Scientist: The target is an archaeal CooT family nickel-binding protein, with this sequence: MNDWDNMCESTVFLEKDGESVEFMKDVAKILIEGDRLTIIGILGEEKTINGRIATADLMNHKITVVEE

The starting antibody Fv, numbered sequentially along each chain, is: VH: EVQLVESGAEVKKPGASVKVSCKASGYIFTILYIHWVRQAPGQRLEWMGWILPFNGDTKYSQKFQDRVTITRDTSASTAYMELSSLRSEDTAIYYCARQAKIYLSPSPDFYNIILDYWGQGTLVTVSS VL: QSALTQPASVSGSPGQSITISCTGTSSDVKNLDYVSWFQQHPGKAPKLMLYDVSKRPSGVSSRFSGSKSGNTASLTISGLQAEDEADYYCSSLASGMTYVFGGGTKLTVL

The two are predicted to dock like this:
């Protein structure tokens, strides 16, 4: 069984000035359109940032994005 | 800039195998599904399968599942499609394409198709 | 034949509107809420024009719009231009986490 498929949903962090700040918990999916990211939670909540995915640690359910 | 660059054209005889590569750049390779789609001359697009590079999971079209193998090399950011037991009707352009949506949990809309970047296509010719 | 049925060809004059249909069978196509449309010029890879029925990726002209009604999705191109002459494919989810493309529609601009 793959841990990232399990009970815990991924958390997206925003990297700003060398620090990671929680941006959104319980993320179900991320839509990428050029430099725009639409981050969608498991309950359908949606946040948009202008940026890119900097790192993805799927084993630890952590994705880091940077704003542009 | 996002790019998918495929390997060069191939000429094969019936019964042989072909392995097409698809090198990705400009994004994190492991987190987005790569799909393989072929198009025979004058024919429609035909979906062959996908791979999630993170863990190597694959799903194949029922038509191709006995002959196709999709793999990846994460250190080279490259996906591969191998088709065995080639026949003349396998002559086609083979495309790789990335899925623009990361699925981090199962959901009813997990499988929507958003293939935003495509490779240039690899012509495979199978002739006697 | 195809689980998604498209007309083989459509045609229109510059400046007019045309609509391309994509109809699913009940046995093979699941959930036309996630239909995508692709444009393909000769010798080129397909280009995504619409996803999720009606959403346009960045850089796609607002002349391209999409809708669905019942088990039929539609691509509408308004203000038809010569460069719109191409093949158009719809795609949709199929059972078992698989995908299917329609048979394609050749658009001719007269």
């Amino acid at each position: 069984m793959n841990d990232w498929d399990n009970m815990c949903e991924s958390t997206v962090f925003l990297e700003k000035d060398g620090e990671s700040v929680e941006f959104m918990k319980d993320v179900a999916k991320i839509l990428i359109e050029g430099d725009r990211l639409t981050i969608i939670g498991i309950l359908g909540e949606e946040k948009t940032i202008n940026g890119r995915i900097a790192t993805a640690d799927l084993m630890n359910h952590k994705i880091t994005v940077v704003e542009e | 800039e996002v790019q998918l660059v495929e390997s060069g054209a191939e000429v094969k005889k019936p019964g042989a195998s072909v392995k097409v590569s698809c090198k990705a750049s400009g994004y994190i390779f492991t987190i987005l599904y790569i799909h393989w789609v072929r198009q025979a001359p004058g024919q429609r697009l035909e979906w062959m399968g996908w791979i999630l590079p993170f863990n190597g999971d694959t799903k194949y079209s029922q038509k191709f599942q006995d002959r196709v193998t999709i793999t990846r090399d994460t250190s080279a950011s490259t996906a591969y499609m191998e088709l065995s037991s080639l026949r003349s009707e396998d002559t086609a352009i083979y495309y790789c394409a990335r899925q623009a949506k990361i699925y981090l949990s199962p959901s009813p809309d997990f499988y929507n198709i958003i293939l935003d970047y495509w490779g240039q296509g690899t012509l495979v010719t199978v002739s006697s | 034949q195809s689980a998604l049925t498209q007309p083989a060809s459509v045609s229109g004059s510059p400046g007019q509107s045309i609509t391309i249909s994509c109809t699913g069978t009940s046995s093979d196509v699941k959930n036309l809420d996630y239909v995508s449309w692709f444009q393909q010029h000769p010798g080129k890879a397909p280009k995504l024009m619409l996803y999720d029925v009606s959403k346009r990726p960045s850089g796609v002209s607002s002349r391209f719009s999409g809708s669905k009604s019942g088990n039929t999705a539609s691509l509408t191109i308004s203000g038809l231009q010569a460069e719109d002459e191409a093949d158009y494919y719809c795609s949709s989810l199929a059972s078992g986490m698989t995908y299917v493309f329609g048979g394609g529609t050749k658009l001719t601009v007269l």

Colleague: Every structure and outcome we discuss is a computed prediction, and nothing has been measured.

Scientist: The first candidate is heavy N55R. How does it fare?

Colleague: It is more likely to bind, by the model, and becomes the working design. Heavy Asn55, in CDR-H2, only grazes target Asn2 and Trp4, whereas the longer arginine lies against Trp4. That contact may help here, although heavy Asp109 loses its salt bridge to target Lys29.

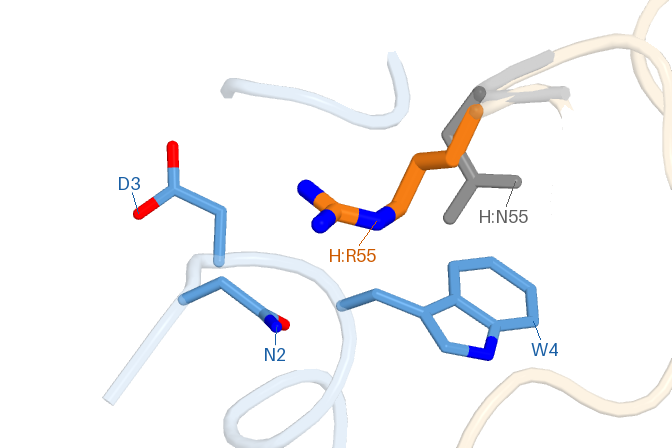
Heavy N55R near target Asn2, Asp3 and Trp4, with the old side chain gray, the new one orange and target residues blue. In every panel, a dashed line is a polar contact in that particular model; the text follows the consensus of the predictions, so the two can differ.

Scientist: What about heavy L104M, in CDR-H3?

Colleague: The model makes that less likely to bind, so leucine stays. Both side chains touch target Ser10, Val27, Ile30 and Ile63, and both residues pair backbones with target Ala28. Methionine adds packing against Ala28 and a backbone hydrogen bond with target Cys8, and the Asp109 salt bridge returns. These contacts don't explain the setback.

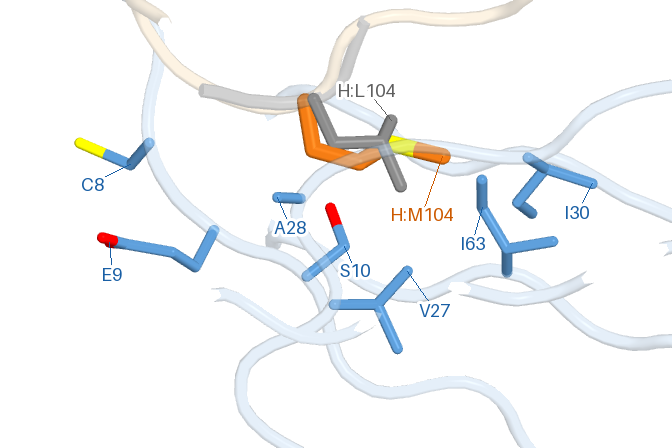
Heavy L104M among target Cys8, Ser10, Val27, Ala28, Ile30 and Ile63.

Scientist: And heavy I102F, in the same loop?

Colleague: Much less likely to bind, by the model. The backbone hydrogen bond with target Ile30 survives, but the ring trades isoleucine's packing on Ile30 for target Leu58 and Ile63. Heavy Ile31 loses Leu58 and heavy Leu104 loses Ile30, so with these particular neighbors the ring may disturb the fit. We keep isoleucine.

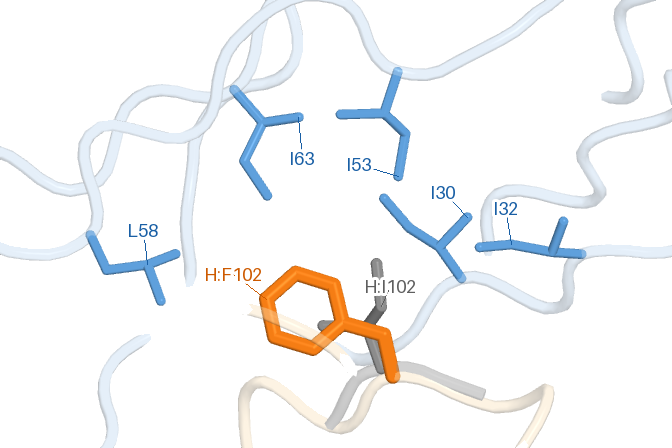
Heavy I102F beside target Ile30, Ile32, Ile53, Leu58 and Ile63.

Scientist: Next is heavy K101F+L104M+S105R with light K30G.

Colleague: This candidate is predicted to be more likely to bind, and all four changes enter the working design. Heavy Lys101 sits close to target Lys29, positive against positive. Phenylalanine removes that repulsion and covers target Lys29, Ile30 and Leu31. Heavy Met104 now reaches target Lys62 and hydrogen-bonds to His61. Heavy Arg105 also engages His61, replacing serine's backbone bond with target Ala28. Light position 30 makes no lasting contact either way. Charge relief is a plausible contributor, but no single change can take the credit.

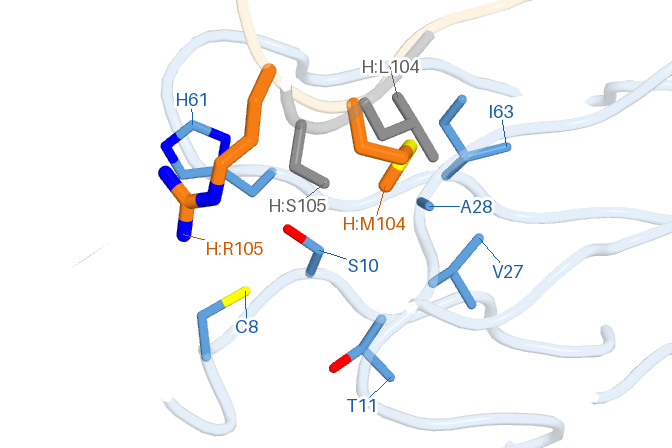
Heavy L104M+S105R near target Ser10, Val27, Ala28, His61 and Ile63.

Scientist: What does heavy P53L do?

Colleague: It leaves the antibody far less likely to bind, by the model, with no reliable placement on the target. Heavy Pro53 has no persistent target contact, but proline restricts the backbone, so it may hold CDR-H2 in shape. It stays.

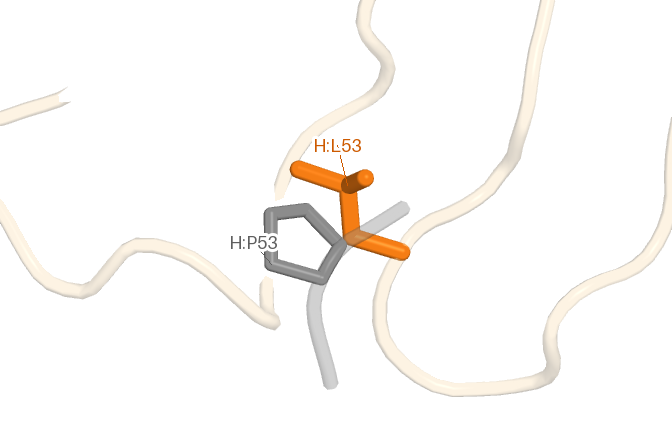
Heavy P53L, with no target residue near enough to be drawn.

Scientist: Then heavy Q99D with light A94L+M97D?

Colleague: By the model, that is more likely to bind, and it is our new working design. None of these CDR3 positions holds a contact with the target, before or after. Elsewhere, heavy Leu52, Phe54 and Arg55 all settle against target Trp4, while heavy Arg105 stops packing on target His61. The benefit may come indirectly through loop positioning, and we can't divide it among the three.

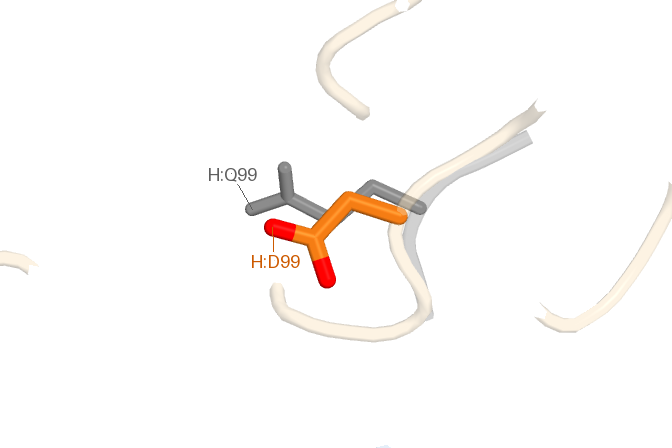
Heavy Q99D, with no target residue within drawing range.

Scientist: How about heavy I28N+F54R+I102L?

Colleague: The prediction is much less likely to bind, so none is kept. Heavy Ile28, in CDR-H1, rests on target Ile53 and Thr55, and asparagine gives up both. Arginine at heavy 54 retains target Trp4 and Leu58 but loses Met59. Heavy Ile102 touches target Ile30, Ile32, Ile53 and Ile63, while leucine keeps only Ile30. Thinner hydrophobic packing across these sites probably accounts for the drop.

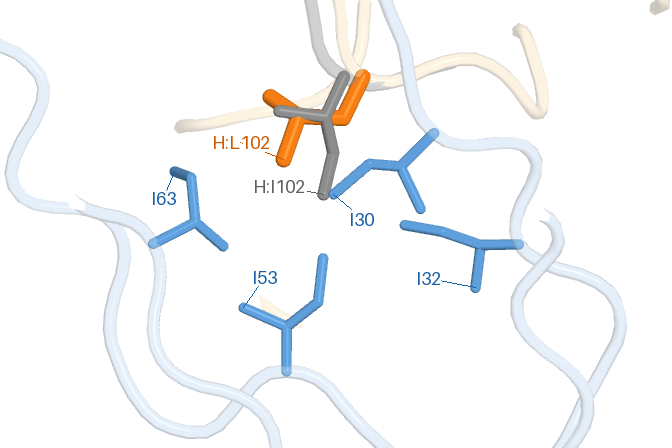
Heavy I102L beside target Ile30, Ile32, Ile53 and Ile63.

Scientist: Suppose we return to asparagine with heavy R55N?

Colleague: That is more likely to bind, by the model, and it carries forward. Heavy Arg55 lies against target Trp4, and asparagine has no stable contact, so the contacts don't explain the gain. Seven other positions have changed since arginine came in, which suggests its value depends on the rest of the antibody.

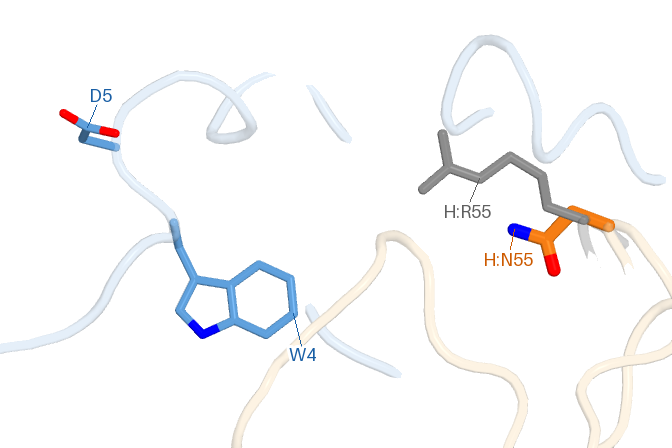
Heavy R55N near target Trp4 and Asp5.

Scientist: And going back with heavy M104L?

Colleague: The model finds it less likely to bind, so methionine stays. Leucine picks up target Ile30 but loses Lys62 and the hydrogen bond to His61. Heavy Ile31 also loses target Ile53, and heavy Ile102 loses target Ile63. Methionine hurt earlier and helps now, so its longer, flexible side chain seems to pay off only in the altered surroundings.

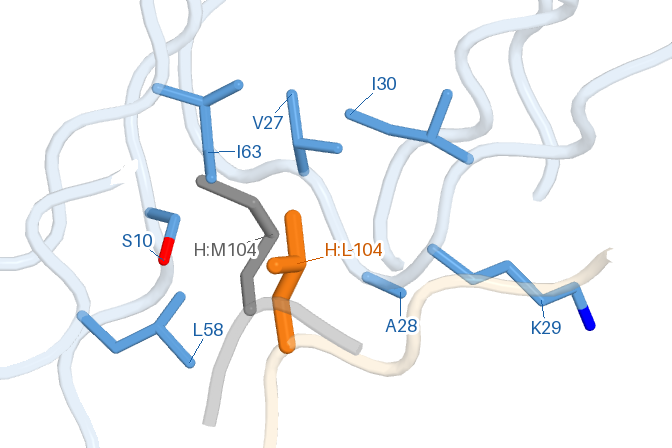
Heavy M104L among target Ser10, Val27, Ala28, Ile30 and Ile63.

Scientist: What happens with heavy I31L+R105Y+I114T?

Colleague: It is about as likely to bind, by the model, and the working design stands. Leucine at heavy 31 keeps target Ala56 and Leu58 but lets go of Ile53. Heavy Arg105 by now lies on target Met7 and hydrogen-bonds to its backbone; tyrosine loses that bond but touches both Met7 and Ser10. Threonine at heavy 114 drops a marginal contact with target Leu31, while heavy Phe110 gains target Ala28 and Lys29. The gains and losses may cancel.

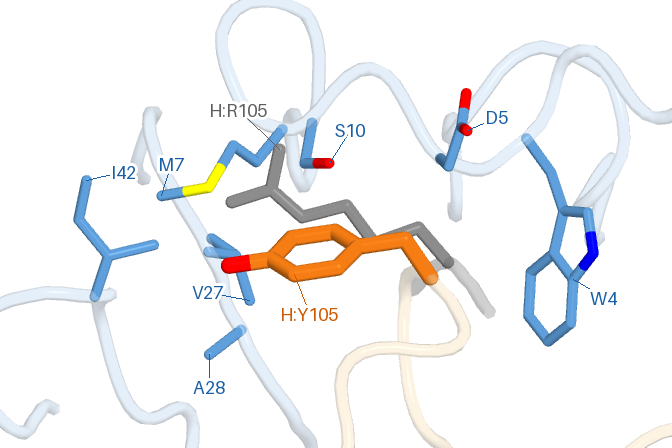
Heavy R105Y near target Trp4, Met7, Ser10 and Ile42.

Scientist: Now heavy T30Q+Y103W+P106F+I114F.

Colleague: This one comes out less likely to bind in the model and is set aside. Heavy 30 still only brushes target Leu58, and tryptophan at heavy 103 leans on target Lys29 as tyrosine does. Heavy 106 loses proline's faint contacts with target Trp4 and His61. Heavy Phe114 gains target Leu31 and Glu33, but light Tyr51 loses its hydrogen bond to Glu33. The added bulk or the missing proline may unsettle CDR-H3.

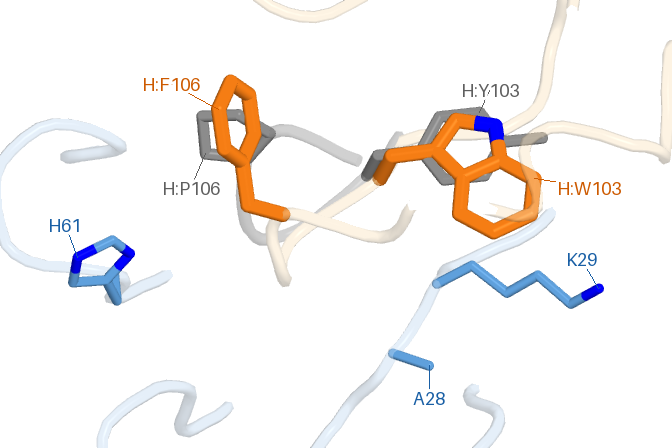
Heavy Y103W+P106F near target Ala28, Lys29 and His61.

Scientist: Where does heavy I31K+L32Y+R105S land?

Colleague: Far less likely to bind, by the model, which cannot place it with confidence. In the working design, which we keep, heavy Ile31 covers target Ile53, Ala56 and Leu58, heavy Leu32 meets target Ile32, and heavy Arg105 holds target Met7. A charge on that hydrophobic patch and a larger ring next to it could both be costly, but that is only inference.

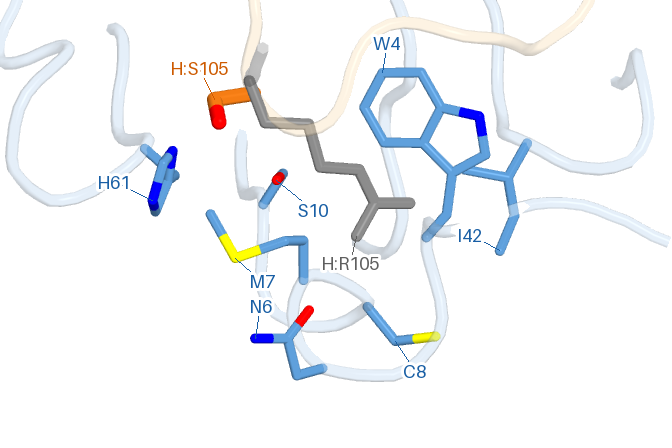
Heavy R105S, overlaid on the earlier design's pose, near target Trp4, Met7, Ser10 and His61.

Scientist: Does heavy I28T+F101E+M104L change the picture?

Colleague: Binding becomes much less likely, by the model, so we drop it. Glutamate at heavy 101 keeps phenylalanine's contacts with target Lys29 and Leu31 and adds a salt bridge to Lys29. However, threonine at heavy 28 loses target Ile53, and leucine at heavy 104 again loses target His61 and Lys62, a change already unfavorable alone. The salt bridge isn't enough to rescue this combination.

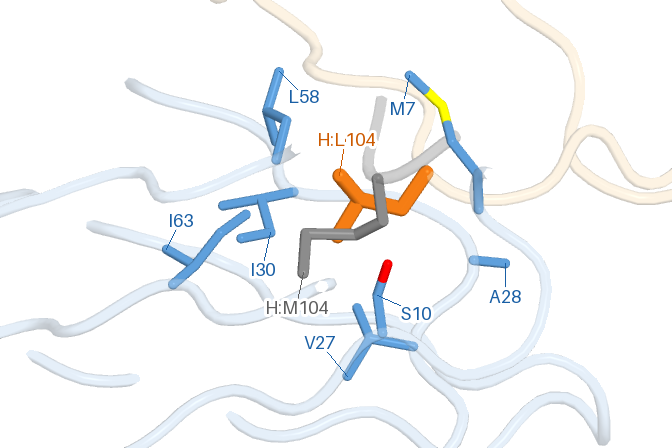
Heavy M104L among target Met7, Ser10, Val27, Ala28, Ile30 and Ile63.

Scientist: And heavy L32Y+F101G+R105L with light Y51E?

Colleague: The model rates it far less likely to bind and finds no dependable pose, so it is not kept. Glycine removes the heavy-chain ring that covers target Lys29 and Leu31, and leucine cannot make heavy Arg105's side-chain hydrogen bond. Light Tyr51, a framework residue, hydrogen-bonds to target Glu33, which a glutamate would probably repel. Both candidates with heavy L32Y lose their pose, though neither isolates it.

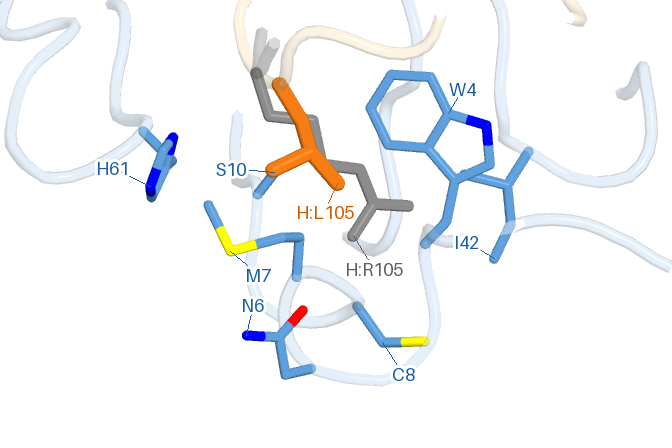
Heavy R105L, superimposed on the earlier design's pose, near target Trp4, Met7, Ser10 and His61.

Scientist: What of heavy F54M+M104G+R105M+N112D?

Colleague: It is much less likely to bind, by the model, and the working design is unchanged. Methionine at heavy 54 keeps target Leu58 but loses Met59. Glycine at heavy 104 only skims target Ser10 and Ala28, vacating the site lined by Val27, Lys62 and Ile63. Heavy Met105 trades target Met7 for Leu58, and heavy Asp112 gains just a slight touch on target Lys29. The emptied site is a likely contributor, though not tested alone.

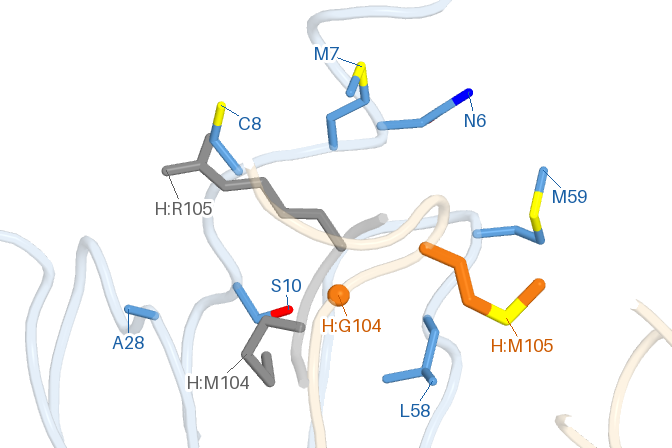
Heavy M104G+R105M near target Met7, Ser10, Ala28, Leu58 and Met59.

Scientist: How does heavy I102F fare on the current working design?

Colleague: This time it is about equally likely to bind, by the model, and isoleucine stays. The ring keeps target Ile30, Ile53 and Ile63, loses Ile32, and adds Ala56 and Leu58. Heavy Ile31 again loses Leu58, and heavy Met104 gives up target His61 and Lys62 for Lys29 and Ile30. Unlike before, positions 102 and 104 both touch Ile30, which may be why the ring is tolerated.

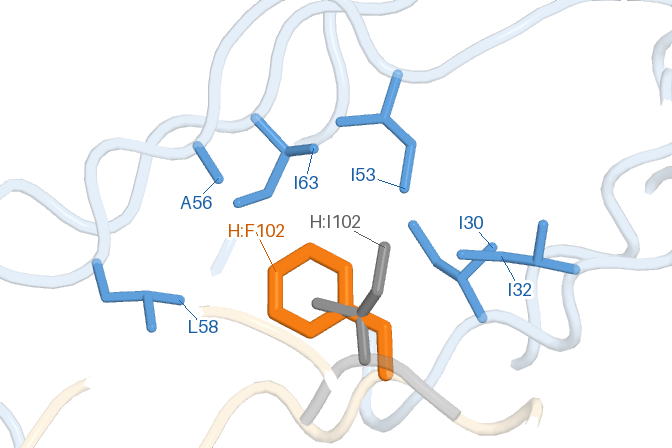
Heavy I102F among target Ile30, Ile53, Ala56, Leu58 and Ile63.

Scientist: What about light Y51M?

Colleague: The predicted likelihood of binding hardly moves, so tyrosine remains. Methionine still rests against target Glu33 but lacks the hydroxyl for the hydrogen bond. Light Lys55 forms a salt bridge with Glu33 instead, which may compensate.

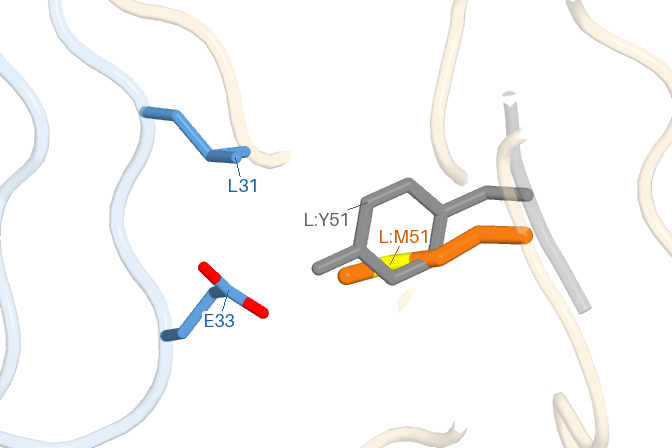
Light Y51M beside target Leu31 and Glu33.

Scientist: And heavy S107P?

Colleague: Neither more nor less likely to bind, by the model, so serine stays. Neither residue makes a sustained target contact. Heavy Ile28 gains target Thr55 and heavy Ile102 loses target Ile63, but this point in CDR-H3 seems to accept a stiffer backbone.

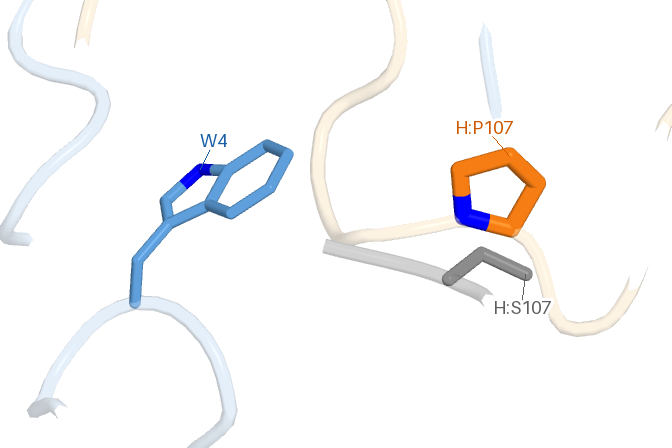
Heavy S107P near target Trp4.

Scientist: Which design is best overall?

Colleague: The working design reached with heavy R55N. It differs from the start by heavy Q99D+K101F+L104M+S105R and light K30G+A94L+M97D. By the model, it is far more likely to bind than the starting antibody, and its predicted interface is confident.

Its sequence is: VH: EVQLVESGAEVKKPGASVKVSCKASGYIFTILYIHWVRQAPGQRLEWMGWILPFNGDTKYSQKFQDRVTITRDTSASTAYMELSSLRSEDTAIYYCARDAFIYMRPSPDFYNIILDYWGQGTLVTVSS VL: QSALTQPASVSGSPGQSITISCTGTSSDVGNLDYVSWFQQHPGKAPKLMLYDVSKRPSGVSSRFSGSKSGNTASLTISGLQAEDEADYYCSSLLSGDTYVFGGGTKLTVL

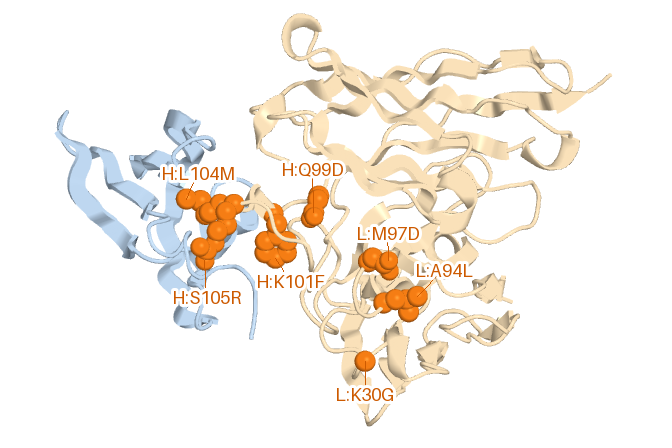
The final complex, with the target pale blue, the antibody pale orange and side chains that differ from the start as orange spheres.

Scientist: So what does this target want from a binder?

Colleague: The predictions favor a CDR-H3 that pairs with the target's strand, heavy Ala100, Ile102 and Met104 making backbone hydrogen bonds with target Ile32, Ile30 and Ala28. Heavy 102 suits a hydrophobic side chain reaching target Ile30, Ile53 and Ile63, with isoleucine the dependable choice. Heavy 104 suits a long hydrophobic one, methionine in the final setting. Heavy Phe101 and Tyr103 cover target Lys29 without a competing positive charge.

Around that core, the predictions favor hydrophobic residues at heavy 28, 31, 32 and 54, facing target Ile32, Ile53, Ala56, Leu58 and Met59. The edges look more flexible, with arginine or perhaps tyrosine at heavy 105 against target Met7, and tyrosine or methionine at light 51 against target Glu33.

They argue against replacing heavy Pro53 with leucine and, less surely because the changes come in groups, against polar or charged residues on the hydrophobic patch, tyrosine at heavy 32, and glycine at heavy 101 or 104. Avoid judging a change by added contacts alone, since the predicted preferences at heavy 55, 102 and 104 all shift with the rest of the antibody.